# Reading a minibinder interface on PasA

The binder covers a mostly helical surface of PasA, a protein from Halopseudomonas formosensis. Nonpolar and aromatic side chains lie there among charged and polar ones, and the patch extends over nearby loops to the tryptophan that ends the chain.

Target sequence: MADELYTRTNQALAFARLALGEWQQAAAATEIGAATRVAYHREHTVFHLYRGLLWLIQEVAEGYRWTLTGTQSVEQLLRAEQIERFPGPELAELAQLMQRSDSWVAGILSAWQQLQAPPARAGAAAGALIVGGAATPSWGLAEADAALASLRAQVERYRQNLQEW

Starting binder, 63 residues: MKKREEIYREFEEAARSGGADEIFDAYRKARREIKKDSGMNKREIARELMKIYFRVKREQAAQ

Structure prediction before any mutation:
């Protein structure tokens, strides 16, 4: 349903913005437990950004009246086979961005995959394995903020393009 | 109104030389012009224009 997909995309963007705001506040905090709250809000930010991207893909498919089948994975929906089967400039652009390691799409997907992996802390001694941002090319507040802005801009652009039909 | 072949040629030129935003704008322009002059639906127009896009990108990747 087009209205349901529109609502789900908007909701994901709103939840990502809220989670990012809470992340920013937790990152500025100095009390005990601040680091746990940072991790908590970071995970929610990544989750909602990933789902926002998923729903954007579904909105585009609905705009073309394509029936995408069999997956809830952004990576699978943007595979070359799918892009050739459902050819449009929107999904082709997203697929191109997914292939570029410095893109906001690749960043969201990498951060999402990191959440699926066992935590690095599980085998680590405290602190000694955590070297500022250099040892982890970490996807932090700046990257998440830019990704949210990029996703929102993409949603606006693709909706405009789809409405011109 | 432009002929269909001219519309395709203009889109192809944009696909060869443009950045992502320029290609997207050219796609929308071509789509509007084709829609005015034909009974093609959204999927048919997308299929035609994306054939050109993918051909251009394959040619550029082979360079």
């Amino acid at each position: 349903m087009a209205d349901e997909l529109y609502t789900r995309t908007n909701q994901a963007l709103a939840f990502a913005r809220l989670a990012l705001g809470e992340w920013q506040q937790a990152a500025a905090a100095t009390e005990i437990g601040a680091a746990t709250r940072v991790a908590y809000h970071r995970e929610h930010t990544v989750f909602h950004l990933y789902r926002g991207l998923l729903w954007l893909i579904q909105e585009v498919a609905e705009g073309y009246r394509w029936t995408l089948t069999g997956t809830q994975s952004v990576e699978q929906l943007l595979r070359a086979e799918q892009i050739e089967r459902f050819p449009g400039p929107e999904l082709a652009e997203l697929a191109q961005l997914m292939q570029r390691s410095d893109s906001w799409v690749a960043g969201i997907l990498s951060a999402w995959q990191q959440l699926q992996a066992p935590p690095a802390r599980a085998g680590a001694a405290a602190g000694a394995l955590i070297v500022g941002g250099a040892a982890t090319p970490s996807w932090g507040l700046a990257e998440a903020d830019a990704a949210l802005a990029s996703l929102r801009a993409q949603v606006e652009r693709y909706r405009q393009n789809l409405q011109e039909w | 109104m432009k002929k269909r072949e001219e519309i395709y040629r203009e889109f192809e030129e944009a696909a060869r030389s443009g950045g992502a935003d320029e290609i997207f704008d050219a796609y929308r322009k071509a789509r509007r012009e084709i829609k005015k002059d034909s009974g093609m639906n959204k999927r048919e127009i997308a299929r035609e224009l994306m054939k050109i896009y993918f051909r251009v990108k394959r040619e550029q990747a082979a360079q």

All structures and outcomes here are computed, so each statement about binding is a prediction with no measurement behind it.

The binder presents its helices 2 and 3 to the target. Each step makes one or more substitutions in the reference, meaning the best binder so far, and is compared with it. The starting design is the first reference.

## Step 1: phenylalanine 24 to valine

Phe24, on binder helix 2, rests against the target's Pro89, Glu90, Tyr158 and Asn161. For this binder, valine is predicted to hinder binding. The variant cannot be placed reliably on the target. A short, branched side chain probably cannot span the surface that the ring covers.

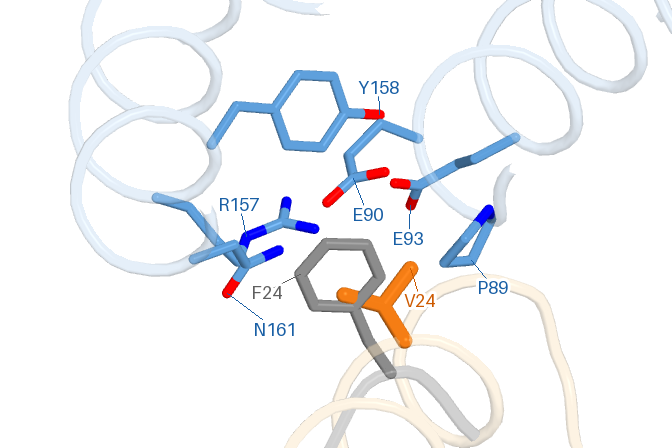
Binder phenylalanine 24 to valine near Pro89, Glu90, Tyr158 and Asn161, with the old side chain gray, the new one orange and target residues blue. Only one of the repeated predictions is pictured each time, with dashes for its possible hydrogen bonds; the discussion ignores those that don't recur across predictions.

## Step 2: lysine 42 to methionine

Lys42, on binder helix 3, lies against the target's Trp165. Carrying methionine, the design is predicted to be a weaker binder than the reference. Its position on the target is uncertain. Methionine offers similar length without the charge, but no dependable contacts are available to explain the loss.

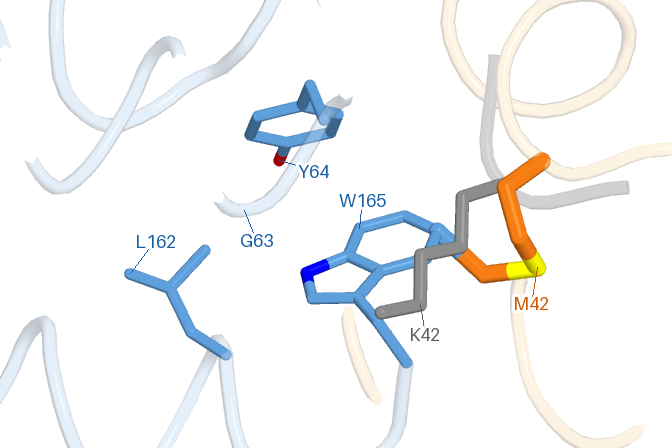
Binder lysine 42 to methionine, with target Gly63, Tyr64, Leu162 and Trp165.

## Step 3: arginine 31 to leucine and lysine 42 to leucine

Arg31, on binder helix 2, hydrogen-bonds to the target's Asn161, including its backbone, and forms a salt bridge with Glu164. Both it and binder Lys42 touch target Trp165. The pair of leucines is predicted to bind more loosely than the reference, and no trustworthy arrangement emerges. Leucine cannot supply arginine's polar bonds, though either substitution could be responsible.

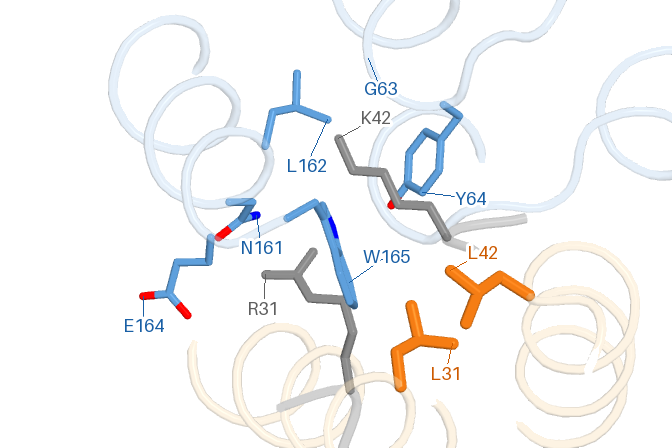
Binder arginine 31 and lysine 42 to leucine, with target Tyr64, Asn161, Glu164 and Trp165.

## Step 4: phenylalanine 24 to tyrosine

Binder Phe24 sits among the target's Pro89, Glu90, Tyr158 and Asn161. The model suggests that tyrosine leaves affinity for the target higher than before, and this variant becomes the reference.

Tyr24 keeps those neighbors, reaches target Glu93 and Arg157, and hydrogen-bonds to Glu90 and Asn161. A ring with a hydroxyl seems suited to a nonpolar patch with a polar rim. Elsewhere, binder Ala20 meets target Leu97, binder Lys35 meets target Trp165, and binder Asp21 trades its salt bridge with target Arg157 for a backbone hydrogen bond.

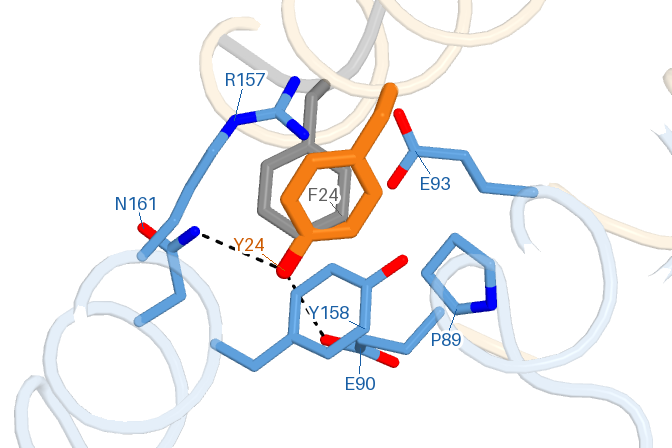
Binder phenylalanine 24 to tyrosine, with target Pro89, Glu90, Glu93, Arg157, Tyr158 and Asn161.

## Step 5: tyrosine 53 to phenylalanine

Tyr53, on binder helix 3, leans on the target's Ala92 and hydrogen-bonds to Gln96. In this binder, phenylalanine is expected to hinder binding. Its ring touches both target residues, but the hydrogen bond is gone, which suggests that the hydroxyl is useful here.

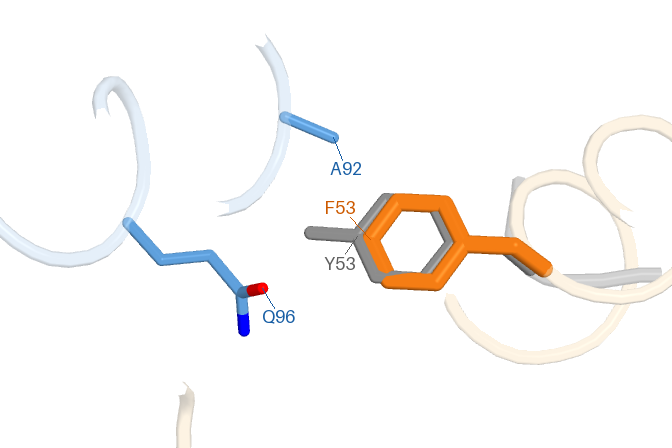
Binder tyrosine 53 to phenylalanine, with target Ala92 and Gln96.

## Step 6: phenylalanine 54 to lysine

Phe54, on binder helix 3, covers the target's Ile83 and Glu84. With lysine, the design is predicted to be a weaker binder than the reference.

Lys54 forms a salt bridge with target Glu84 and bonds to its backbone, but leaves Ile83. Contacts also shift elsewhere, with binder Ala20 losing target Leu97. An exposed charge pair competes with water and probably cannot repay the lost nonpolar contact.

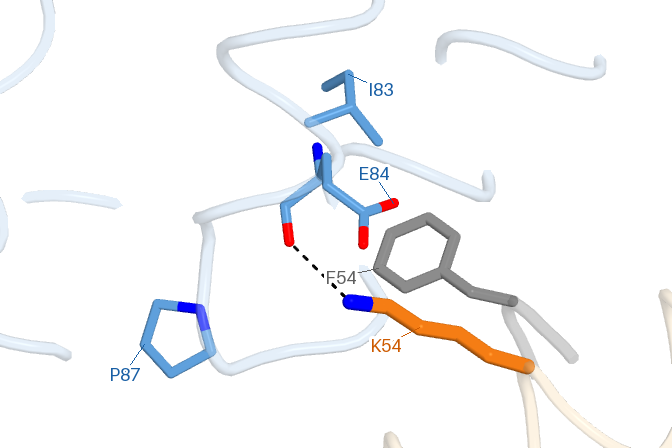
Binder phenylalanine 54 to lysine, with target Ile83, Glu84 and Pro87.

## Step 7: tyrosine 24 to glutamine

Binder Tyr24 spans the target surface from Pro89 to Tyr158 and hydrogen-bonds to Glu90 and Asn161. Glutamine is predicted to make binding far looser than in the reference. No convincing complex results. An amide can form hydrogen bonds, but the site appears to need the broad face of a ring as well.

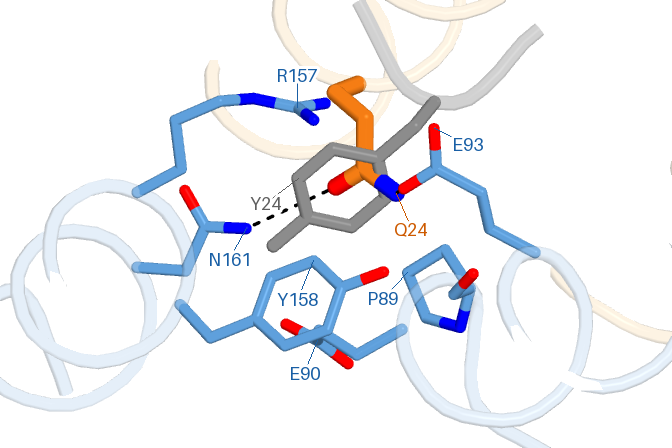
Binder tyrosine 24 to glutamine, with target Pro89, Glu90, Tyr158 and Asn161.

## Step 8: arginine 47 to tryptophan

Arg47, on binder helix 3, only grazes the target's Pro87. The model suggests that tryptophan leaves affinity much lower than before. The binder's placement is unresolved. A bulky, rigid ring may crowd this target loop, although the faint original contact does not explain so large a loss.

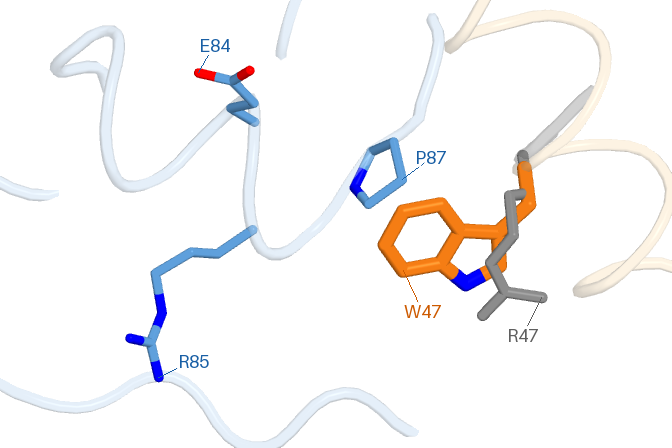
Binder arginine 47 to tryptophan, with target Glu84, Arg85 and Pro87.

## Step 9: phenylalanine 54 to tyrosine

Binder Phe54 lies against the target's Ile83 and Glu84. For this binder, tyrosine is predicted to hinder binding, and the modelled complex is uncertain. Both lysine and tyrosine bring a polar group here, so the surface around target Ile83 may prefer a wholly nonpolar partner.

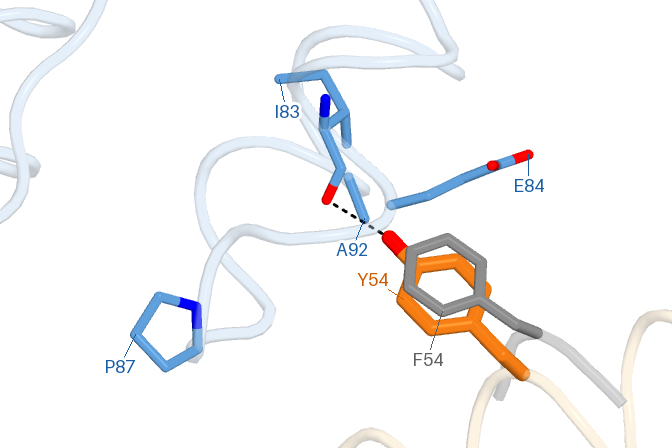
Binder phenylalanine 54 to tyrosine, with target Ile83, Glu84, Pro87 and Ala92.

## Step 10: asparagine 41 to methionine

Asn41, in the binder loop leading into helix 3, brushes the target's Trp165. Carrying methionine, the design is expected to bind more weakly than the reference. It finds no well-defined position on the target. Asparagine often caps the start of a helix, so the cost may lie within the binder.

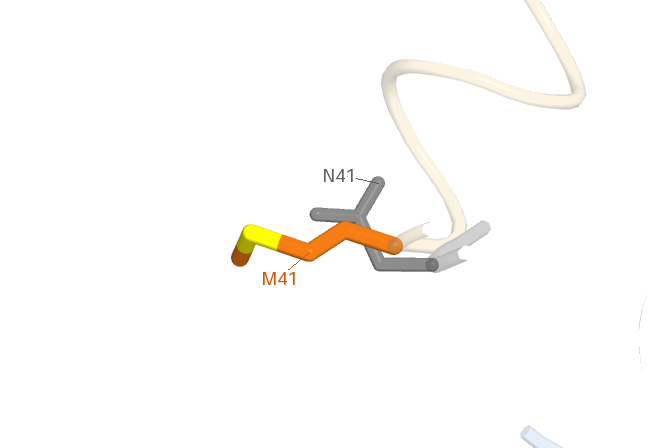
Binder asparagine 41 to methionine, with no target residue near enough to be drawn.

## Step 11: asparagine 41 to serine

Binder Asn41 has only that marginal contact with target Trp165. The serine variant is predicted to be looser than the reference. Ser41 makes no lasting contact with the target. Serine also caps helices well, so capping alone cannot account for both results, and the contacts leave the preference for asparagine unexplained.

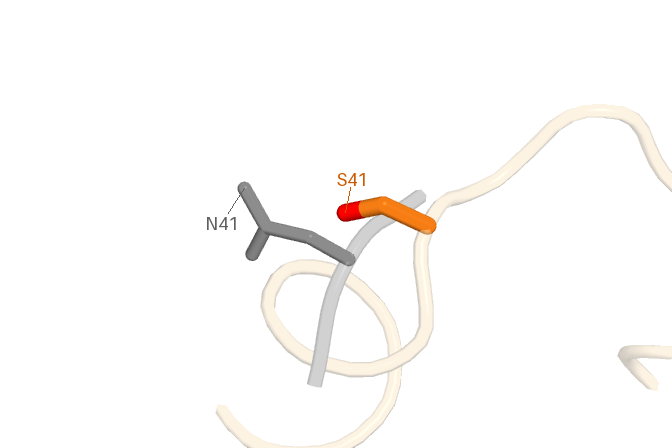
Binder asparagine 41 to serine, with no target residue within drawing range.

## Step 12: lysine 35 to arginine and methionine 40 to arginine

Lys35, on binder helix 2, rests on the target's Trp165, which Met40 in the following binder loop just reaches. The model suggests that the two arginines leave affinity lower than before. The resulting arrangement is too doubtful to interpret. Extra positive charge in a lysine-rich and arginine-rich stretch could disturb the binder, but this step cannot separate the substitutions.

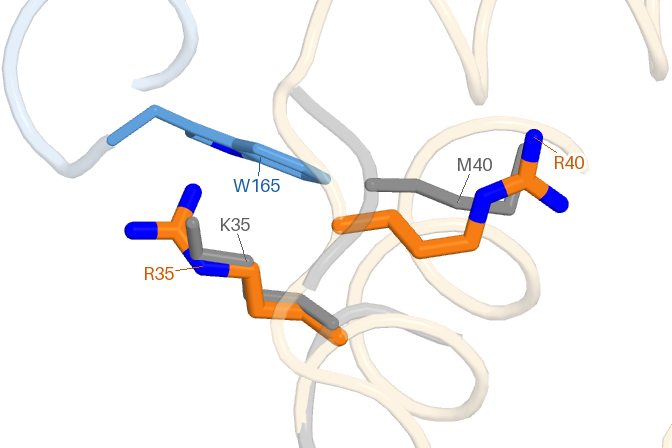
Binder lysine 35 and methionine 40 to arginine, with target Trp165.

## Step 13: alanine 20 to glutamate and tyrosine 24 to arginine

Ala20, early in binder helix 2, touches the target's Gln96 and Leu97. Binder Tyr24 covers the patch around target Pro89 and Tyr158. Together, the substitutions are predicted to hinder binding.

Glu20 retains only a faint contact with target Gln96. Arg24 forms a salt bridge with target Glu93 but sits near the like charge of Arg157, and the ring's contacts vanish. Binder Asp21 and Asp25 also lose their bonds to that arginine. Lost packing and repulsion are plausible causes, with neither substitution isolated.

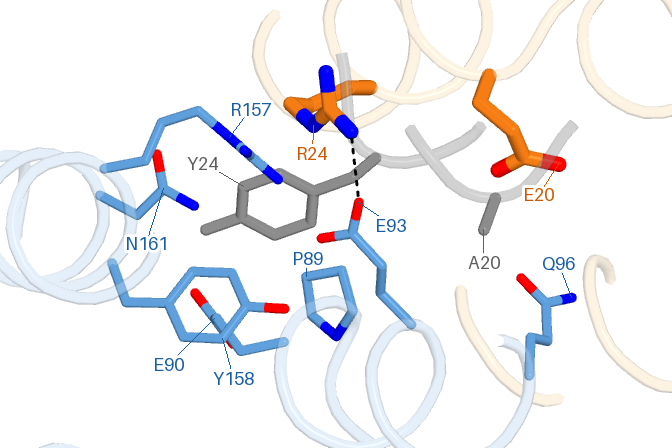
Binder alanine 20 to glutamate and tyrosine 24 to arginine, with target Pro89, Glu93, Gln96, Arg157 and Tyr158.

## Step 14: tyrosine 27 to phenylalanine

Tyr27, on binder helix 2, sits against the target's Pro89. With phenylalanine, the design is predicted to be a weaker binder than the reference. Its docking is unreliable. The position may favor a ring with a polar group, though the reference shows no hydrogen bond from this hydroxyl to the target.

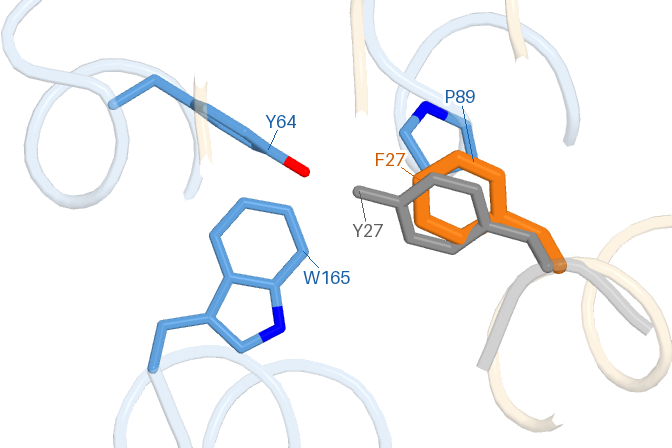
Binder tyrosine 27 to phenylalanine, with target Tyr64, Pro89 and Trp165.

## Step 15: lysine 42 to valine

In the present reference, binder Lys42 hydrogen-bonds to the backbone of target Gly63 and Leu162 and lies against Tyr64 and Trp165. Valine is predicted to be indistinguishable from the reference in binding, so lysine stays.

Val42 keeps both aromatic contacts without the hydrogen bonds. Elsewhere some contacts go and others appear, including binder Arg43 against target Trp66, and these may offset one another. The charge seems dispensable here, although methionine fared worse in the starting design.

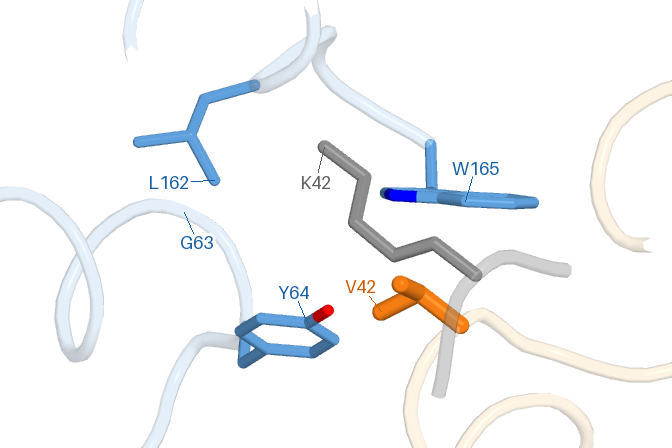
Binder lysine 42 to valine, with target Gly63, Tyr64, Leu162 and Trp165.

## Step 16: alanine 20 to proline

Binder Ala20 touches the target's Gln96 and Leu97. The model suggests that proline leaves affinity higher than before, and the variant becomes the reference.

Pro20 keeps both contacts and adds target Arg100, although binder Arg43 now sits near the like charge of target Arg65. Proline is often tolerated in a helix's first turn, where it may stiffen the backbone while offering more nonpolar surface.

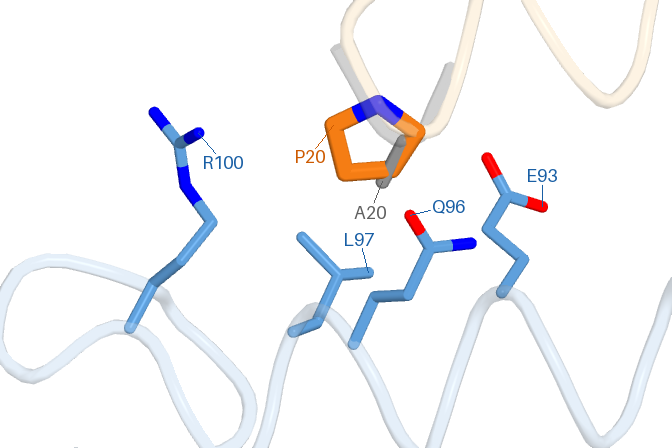
Binder alanine 20 to proline, with target Glu93, Gln96, Leu97 and Arg100.

## Step 17: lysine 35 to arginine

Binder Lys35 now hydrogen-bonds to the backbone of target Glu164 and rests on Trp165. For this binder, arginine is expected to hinder binding. Arg35 keeps the tryptophan contact but loses the hydrogen bond, perhaps because its broader tip fits less well. This substitution may therefore have contributed to the loss in step 12.

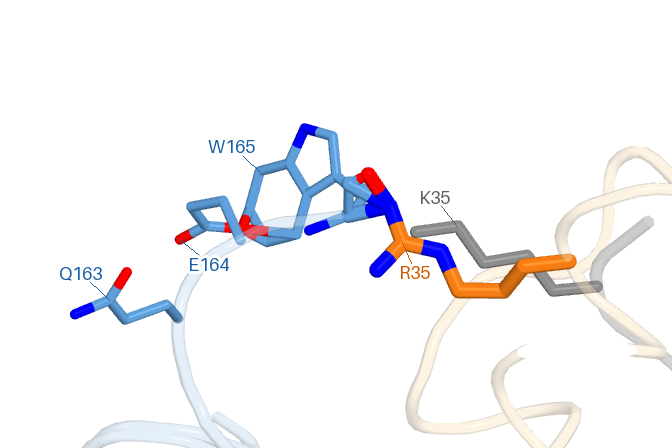
Binder lysine 35 to arginine, with target Gln163, Glu164 and Trp165.

## Step 18: tyrosine 27 to histidine and arginine 47 to alanine

Binder Tyr27 touches the target's Pro89, while binder Arg47 has no persistent partner on the target. Carrying both substitutions, the design is predicted to be a far stronger binder than the reference, and replaces it.

His27 still touches target Pro89, and Ala47 makes no stable contact. The like-charge approach of binder Arg43 to target Arg65 disappears, but so do binder Tyr24's hydrogen bond to target Glu90 and binder Met50's contact with Pro89. These changes do not explain the size of the gain. A smaller polar ring and a trimmed side chain may let the helices settle better, but neither can be credited alone.

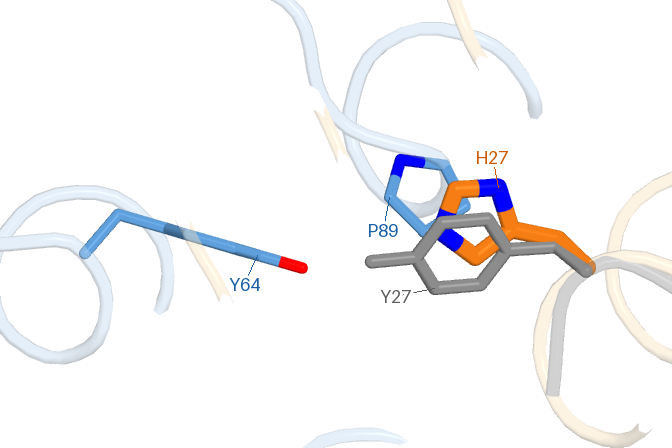
Binder tyrosine 27 to histidine, with target Tyr64 and Pro89.

## Step 19: arginine 28 to valine

Arg28, on binder helix 2, touches and hydrogen-bonds to the target's Asn161 and forms a salt bridge with Glu164. The valine variant is predicted to bind more tightly than the reference and is carried forward.

Val28 keeps the contact with target Asn161, while binder Arg32 gains a hydrogen bond to it and binder Met50 reaches target Ala92. The shorter side chain may give a neighboring arginine room to take over the polar role.

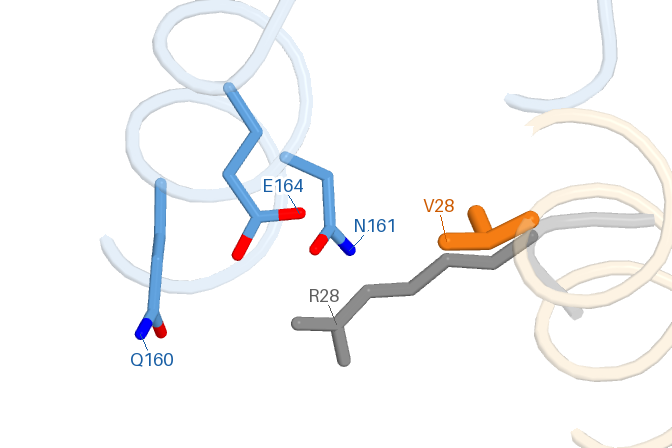
Binder arginine 28 to valine, with target Gln160, Asn161 and Glu164.

## The resulting design

The best design overall combines alanine 20 to proline, phenylalanine 24 to tyrosine, tyrosine 27 to histidine, arginine 28 to valine and arginine 47 to alanine. It is predicted to bind far better than the starting design, with a confidently modelled interface.

Final binder: MKKREEIYREFEEAARSGGPDEIYDAHVKARREIKKDSGMNKREIAAELMKIYFRVKREQAAQ

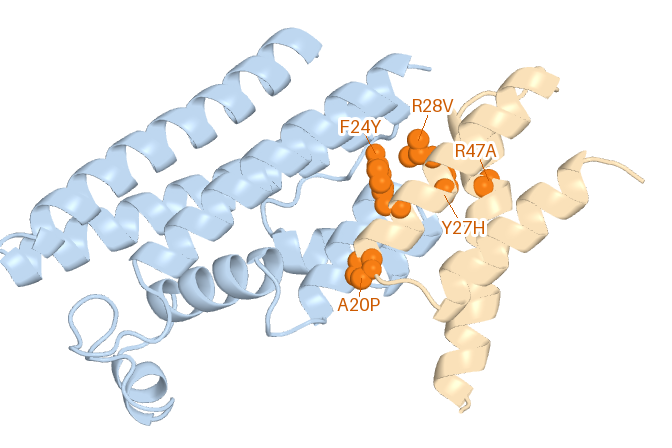
The whole final complex, with the target pale blue, the binder pale orange and side chains that differ from the start as orange spheres.

## What this target wants from a binder

The predictions favor an aromatic anchor at binder position 24, preferably tyrosine, covering target Pro89 and Tyr158 and bonding to Asn161. On binder helix 3, they favor tyrosine at 53 to bond with target Gln96 and phenylalanine at 54 against Ile83, with Met50 lying over the target's Pro87 and Gly88.

Around these anchors, compact residues do well: proline at binder position 20 against target Leu97, valine at 28 beside Asn161, and histidine at 27 over Pro89 together with alanine at 47.

Charged binder residues complete the modelled interface. Asp25 pairs with target Arg157, Arg31 and Arg32 bond to target Asn161, and Arg31, Lys35 and Lys42 surround target Trp165. Lysine is preferred to arginine at 35, valine is tolerated at 42, and asparagine is best kept at 41.

The predictions argue against removing the ring at binder position 24, losing the hydroxyl at 53, adding polarity at 54, or placing phenylalanine at 27 or tryptophan at 47. Neither design that trades an anchoring ring for a salt bridge is predicted to gain from the exchange.